The target was a PRD domain-containing protein from a Streptococcus species.

Target sequence: MSRFHSPTIVNGETESSEVEETVKMTKIIQDITSIVRLYFSKEFDTESVYYYRFITHLKFFAQRIVSNTPFEGNEDDSLLDIIIKKYNKAYQCTEKIAEMIQKSYNFTLSDEEKMYLIIHVPRIMNASTK

Starting nanobody sequence: QVKLEESGGGLVQAGGSLRLSCAASGRTDDIAIVGWFRQTPGKERELVAAIFLLLGGTHYADSVKGRFTISRDNAKSTVYLQMNSLKPEDTAVYYCAARTYSSIGYYWGPGTQVTVSS

Structure prediction before any mutation:
């Protein structure tokens, strides 16, 4: 290993909550996507527009978790029960995600956030055959 | 980014039929589920029927099973509610709603009045 002069490192007082927030958000997204991959025993098609849209939503979701800012939409979802029945495998996967988020981040997923995951996961995995 | 508009409501005698239409515009390829809801004054909005566009299938409230049929026209981005054997208790404002892949919650139409006279 060659010897180094001490380089000038510019990481000083400009440490920001933005950097820490980004690191936390990245980990949340990785944890969620890992659960989906493991539950379905499949990899994502990272060239799919559906994958891009899913990851984009997860970024907003992760931001709400990091900021402890729950979803504010409080409408009852009278379709939730029939969606759970129709998309049962995605529902089971979503419950695993919700359990992890509660345990690791002390954050309770709303029914609206669960609904989003339940309808999105089948579309993403449909390209890979269920 | 989805806009819904209902049509086909009106006044009809008990035992009659109406067909409601829900025309969608905007990002209609983003719609995952379409539902018909109804509301009478002083009551909560209730689900009447739903159609699942990805995996297929339909759902009906018990009060309308065998009388109402939800369907879609794949070419026109339109969902229909065929209402047969109408009863006075079917009188309500009928709304269509779409749940998309991209947003949380529903896009709602403005509603159409259905009045069933005895």

All structures and changes in binding described here were predicted by computation, and none was measured.

## Design 1: D30→G

The CDR1 replacement D30→G was strongly disfavored by the calculation relative to the starting nanobody. The aspartate had only grazed target R123, yet the glycine variant could not be placed reliably on the target. So slight a contact did not explain the result, although glycine may have made the loop too flexible.

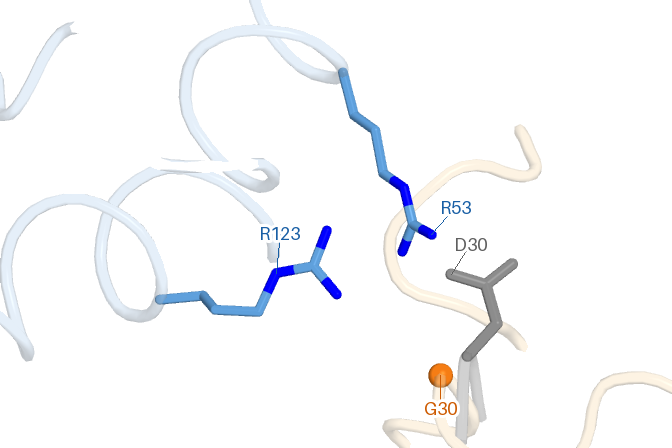
Binder D30→G near target R53 and R123, with the variant laid onto the earlier pose, the old side chain in gray, the new residue in orange and the target residues in blue. In every panel, a dashed line is a polar contact in that particular model; the discussion ignores those that don't recur across predictions.

## Design 2: Y101→G

With Y101→G in CDR3, the nanobody was predicted to bind more weakly than the starting design. The tyrosine had rested against target I119, H120 and R123, with a backbone hydrogen bond to H120. Glycine only brushed target H57, Y116 and H120. Losing the ring's broad cover of this helical surface was the likely cost, and the tyrosine stayed.

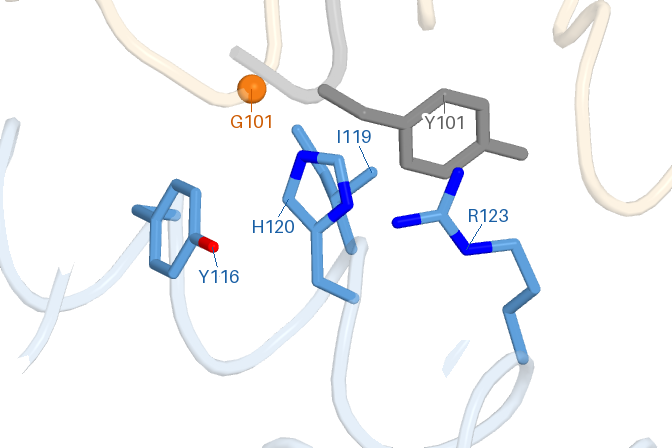
Binder Y101→G with target Y116, I119, H120 and R123.

## Design 3: L54→G

L54→G in CDR2 left the modelled interaction about as strong as before and was not kept. The leucine had lain against target P122 and R123, whereas glycine had no lasting contact. Among other shifts, binder D30 gained a salt bridge to target R53, while binder R99 and Y106 lost their polar links to target D77. Either the leucine contributed little or the rearrangement made up for it.

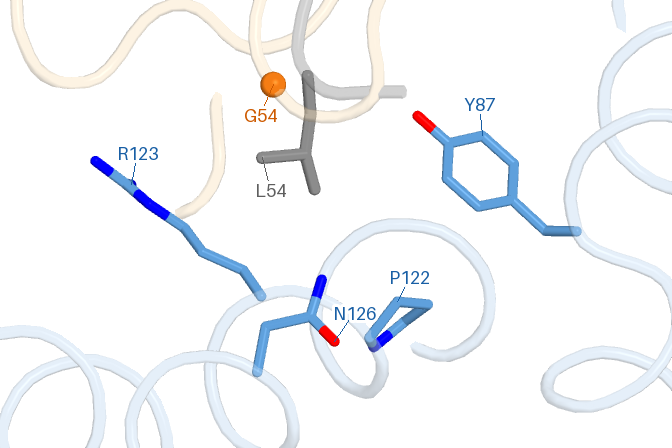
Binder L54→G with target Y87, P122, R123 and N126.

## Design 4: F52→D

The CDR2 replacement F52→D was far inferior to the starting design by the score. Phenylalanine had covered I82, I83 and K86 on a target helix, and with aspartate no dependable binding arrangement emerged. A short, charged side chain was probably a poor match for the isoleucines, even with a lysine nearby.

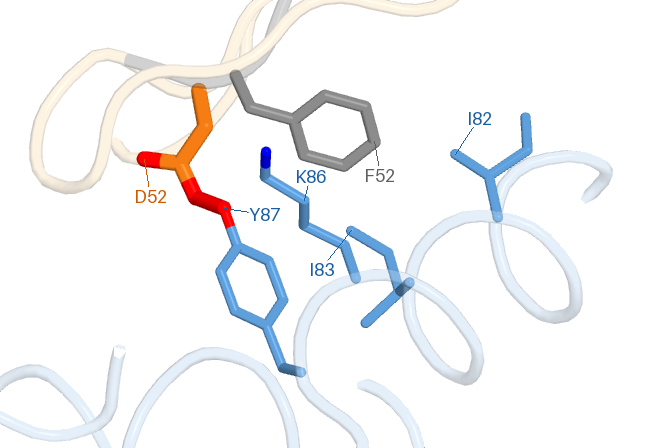
Binder F52→D with target I82, I83, K86 and Y87.

## Design 5: A32→V + L53→I + L55→D

A32→V + L53→I + L55→D was favored by the calculation and became the best design so far. In CDR1, valine settled against target I119, which alanine had scarcely reached. In CDR2, position 55 exchanged a nonpolar contact with target Y87 for a salt bridge to target K86, while position 53 had no stable contact before or after.

Elsewhere, binder I33 and L47 gained contacts with target L79 and I82, respectively, while binder L54 left target P122 and R123. The fuller hydrophobic fit and the new charge pair were both plausible contributors, but no replacement could be credited alone.

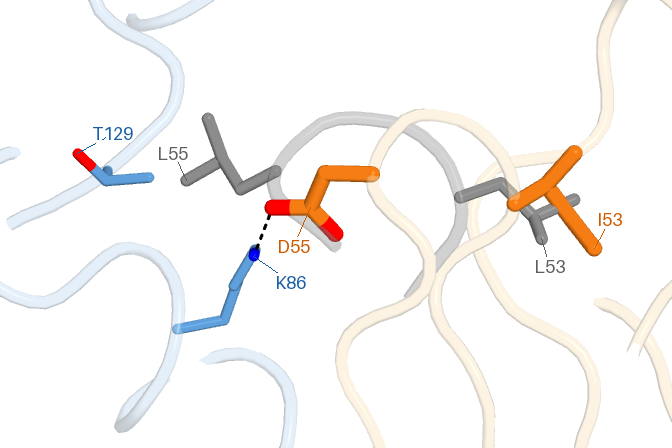
Binder L55→D + L53→I near target K86 and T129, with the old binder laid onto the new pose.

## Design 6: S102→D

Adding S102→D in CDR3 made the modelled interaction stronger, and the replacement was carried forward. Serine had made no persistent contact, whereas aspartate formed a salt bridge with target R53 and a hydrogen bond with target H120. A carboxylate appeared to suit this basic patch well enough to outweigh a lost contact between binder I104 and target E112.

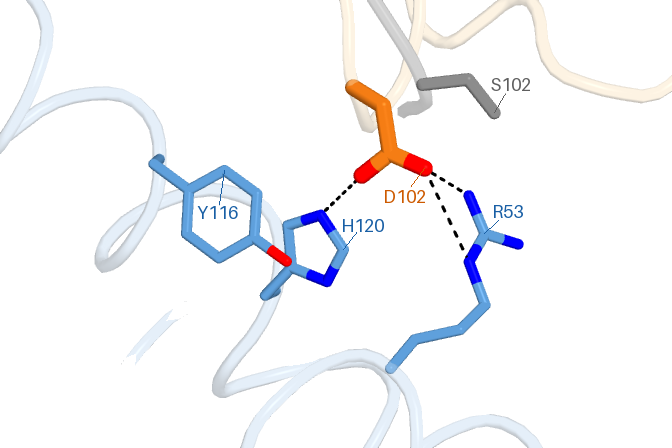
Binder S102→D with target R53, Y116 and H120.

## Design 7: R99→E + D102→Y + I104→R

The CDR3 combination R99→E + D102→Y + I104→R was computed to be highly unfavorable against design 6. Binder R99 had paired with target E112 and leaned on target M115 and I119, but glutamate put a negative charge beside E112. Tyrosine at 102 gave up the links to target R53 and H120. Arginine at 104 only skimmed target F71 and N74, where isoleucine had sat against the F71 ring. Charge repulsion and the lost contacts could all have contributed, and none of the replacements was kept.

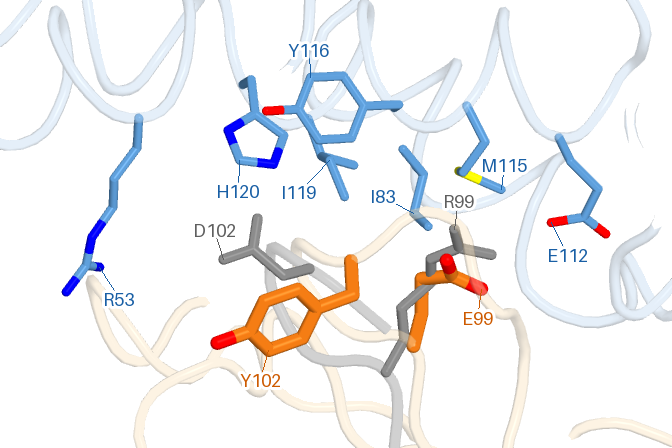
Binder R99→E + D102→Y with target residues including R53, E112, M115, I119 and H120.

## Design 8: D29→E + R99→A

The design carrying D29→E + R99→A was predicted to bind more tightly than design 6 and became the best design so far. Neither residue at CDR1 position 29 engaged the target consistently. Alanine at 99 kept the contact with target M115 but lost the one with I119 and the salt bridge to E112.

Meanwhile, binder I104 gained contacts with target E112 and Y116, and binder Y106 with target M115. Removing the long arginine may have let CDR3 sit closer, although its effect was not separated from that of D29→E.

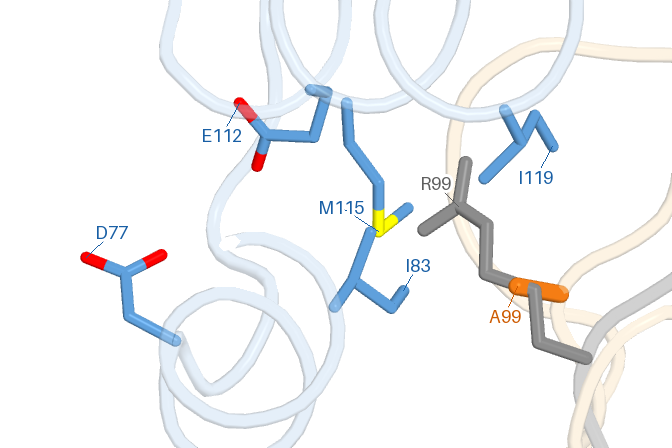
Binder R99→A with target D77, I83, E112, M115 and I119.

## Design 9: G105→R + Y106→G

With G105→R + Y106→G in CDR3, the modelled interaction became much weaker, and design 8 was retained. Binder G105 had been at the edge of contact with target E112 and M115. Arginine there lay along target G73 and N74, hydrogen-bonded to the N74 backbone and formed a salt bridge with E112.

Glycine at 106, however, lost the tyrosine's contacts with target L79 and M115 and its hydrogen bond to the target D76 backbone. The missing ring may have outweighed the new polar contacts, or moving the glycine may have strained the loop.

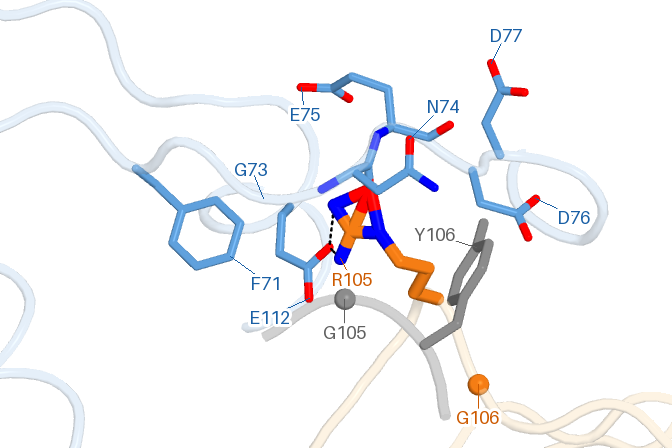
Binder G105→R + Y106→G with target F71, G73 to D77 and E112.

## Design 10: D30→S + I33→L

By the score, the CDR1 pair D30→S + I33→L was far inferior to design 8. In that design, binder D30 formed a salt bridge with target R53, and serine offered no lasting contact in its place. Leucine at 33 met target L79 and I83 as isoleucine had. Binder Y101 also lost target I119 while gaining Y50 and R53. The missing charge pair was a plausible cause, but the altered branching at 33 could not be excluded.

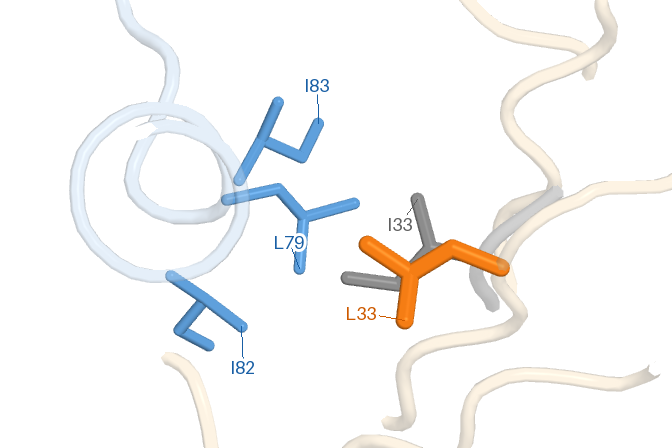
Binder I33→L with target L79, I82 and I83.

## Design 11: V32→L + D55→Y

V32→L + D55→Y was heavily disfavored by the calculation, leaving design 8 in place. Leucine extended the contact at 32 from target I119 to I83 and Y87 as well. Tyrosine at 55 lay against target K86 but could not reproduce the salt bridge. The lost charge pair or crowding at 32 may have been responsible, and touching more of the target did not compensate.

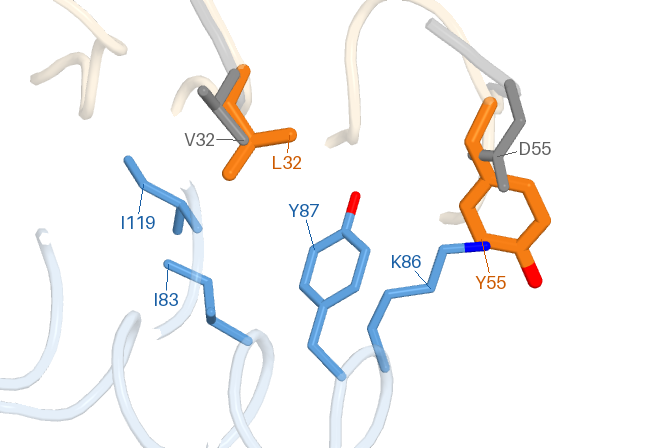
Binder V32→L + D55→Y with target I83, K86, Y87 and I119.

## Design 12: G57→A

With G57→A in CDR2, predicted binding was essentially unchanged, and the replacement was not adopted. Glycine had no regular partner, and the added methyl group only just reached target K86. This position seemed peripheral enough to accept a small side chain without benefiting from it.

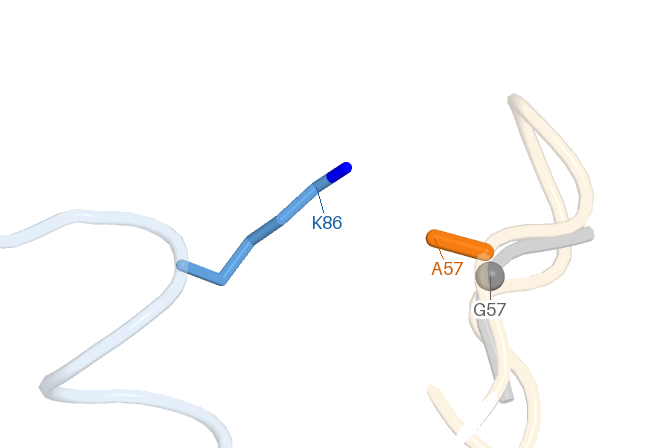
Binder G57→A with target K86.

## Design 13: R27→Y + T100→R + S103→I

With R27→Y + T100→R + S103→I, the nanobody was predicted to bind far more weakly than design 8. The CDR1 replacement removed a positive charge from beside target R53. In CDR3, T100 had lightly touched target I119, and S103 had brushed target H57 and Y116. None of the new side chains held a contact. These small changes did not account for so large a drop, which might have reflected altered loop shapes.

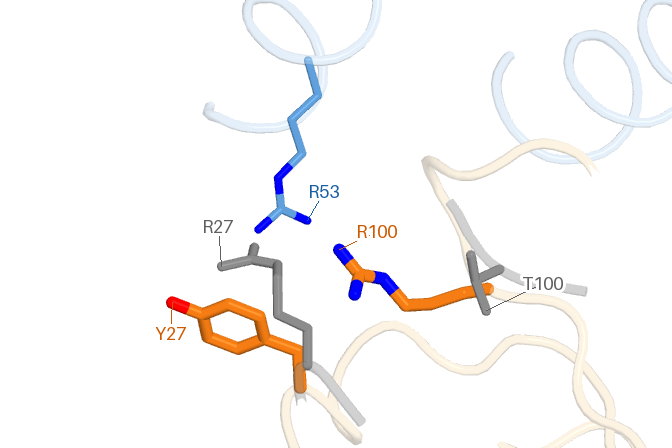
Binder R27→Y + T100→R with target R53.

## Design 14: F52→W

F52→W was about level with design 8 by the score, so phenylalanine stayed. Tryptophan preserved the contacts with target I82, I83 and K86 and also reached Y87. Together with design 4, this suggested that the patch suited a large hydrophobic ring and that phenylalanine was already sufficient.

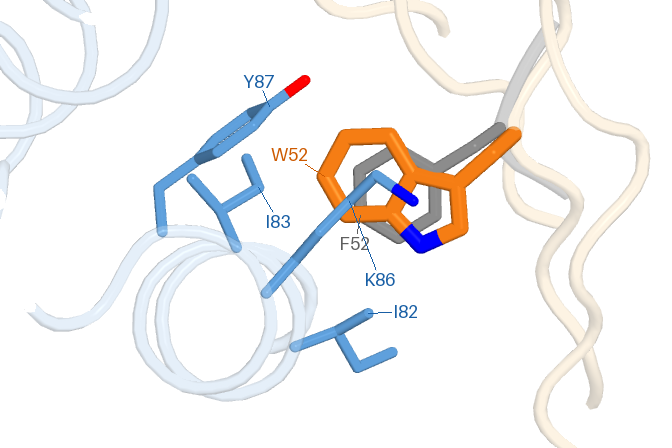
Binder F52→W with target I82, I83, K86 and Y87.

## Design 15: I33→K + F52→Y + Y101→R

Relative to design 8, I33→K + F52→Y + Y101→R was computed to be very unfavorable. Binder I33 and F52 had together covered target L79, I82, I83 and K86, while binder Y101 had covered target I119, H120 and R123. The variant had no trustworthy placement from which to read new contacts. Putting charged side chains against largely nonpolar surfaces was a likely problem, though the individual effects remained unresolved.

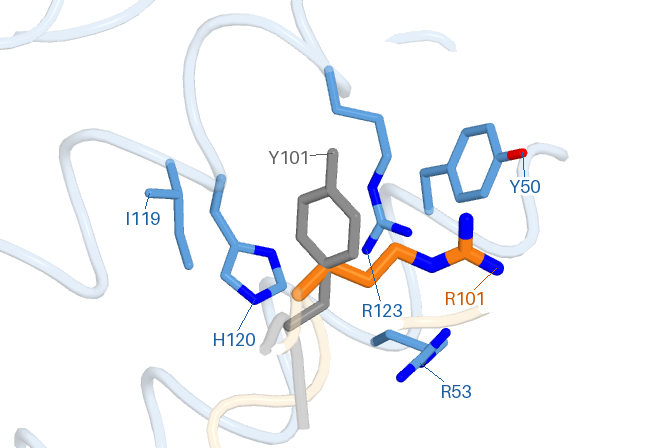
Binder Y101→R near target Y50, R53, I119, H120 and R123, with the variant laid onto the earlier pose.

## Design 16: D30→Y

D30→Y made the modelled interaction much weaker than in design 8. Tyrosine lay against target R53 and hydrogen-bonded to it, but the salt bridge was gone, suggesting that the charge mattered. Glycine had also been strongly disfavored in the starting design, where that bridge was not seen, so aspartate may additionally have supported the shape of CDR1.

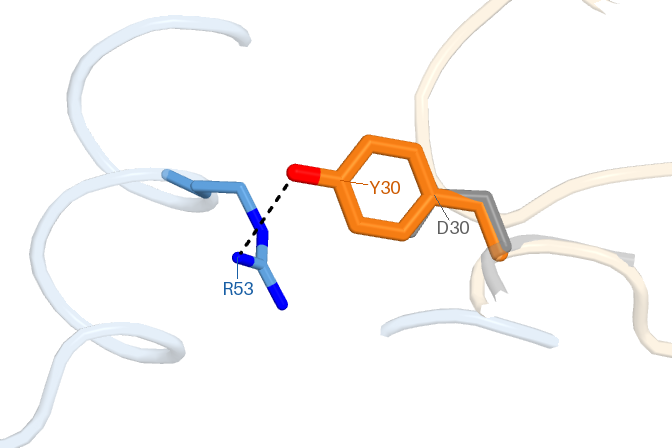
Binder D30→Y with target R53.

## The final design

The best design overall was design 8, carrying D29→E + A32→V + L53→I + L55→D + R99→A + S102→D. It was predicted to bind far more tightly than the starting nanobody, and its interface was modelled with confidence.

Final sequence: QVKLEESGGGLVQAGGSLRLSCAASGRTEDIVIVGWFRQTPGKERELVAAIFILDGGTHYADSVKGRFTISRDNAKSTVYLQMNSLKPEDTAVYYCAAATYDSIGYYWGPGTQVTVSS

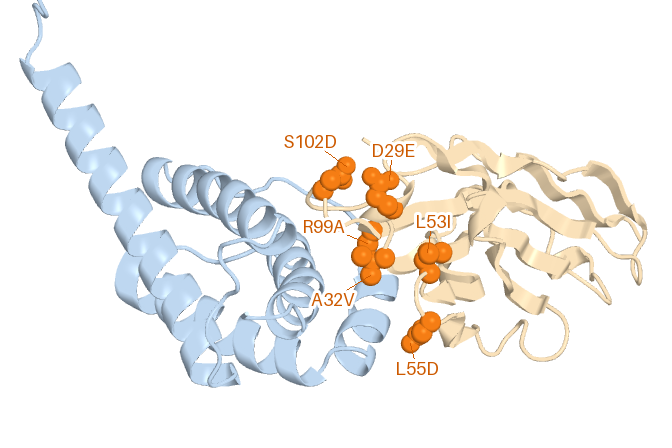
The final complex, with the target in pale blue, the binder in pale orange and the side chains that differ from the start as orange spheres.

## What the predictions favored

The predictions favored hydrophobic cover of the target helix bearing L79, I82 and I83, supplied by binder I33 and F52 with help from F37, L47 and H59. Position 52 accepted either phenylalanine or tryptophan. Along the target stretch from E112 to R123, the preferred binder used aromatic Y101 and Y106, aliphatic V32 and I104, and a small A99. Of these nonpolar positions, only 52 and 101 were tested alone.

Acidic side chains were favored near basic target residues, with binder D30 facing R53 and binder D55 facing K86, although position 55 was only changed in combinations. S102→D was the only replacement favored on its own, but its links to target R53 and H120 were not among the final design's main contacts.

The calculations argued against replacing binder D30, stripping the rings from 101 or 106, putting charges at 33, 52, 101 or 104, and placing an acid at 99 beside target E112. Several of these cautions rested on combined replacements. Extra contacts alone were a poor guide, and the favored designs kept the aromatic cover intact while matching charges around it.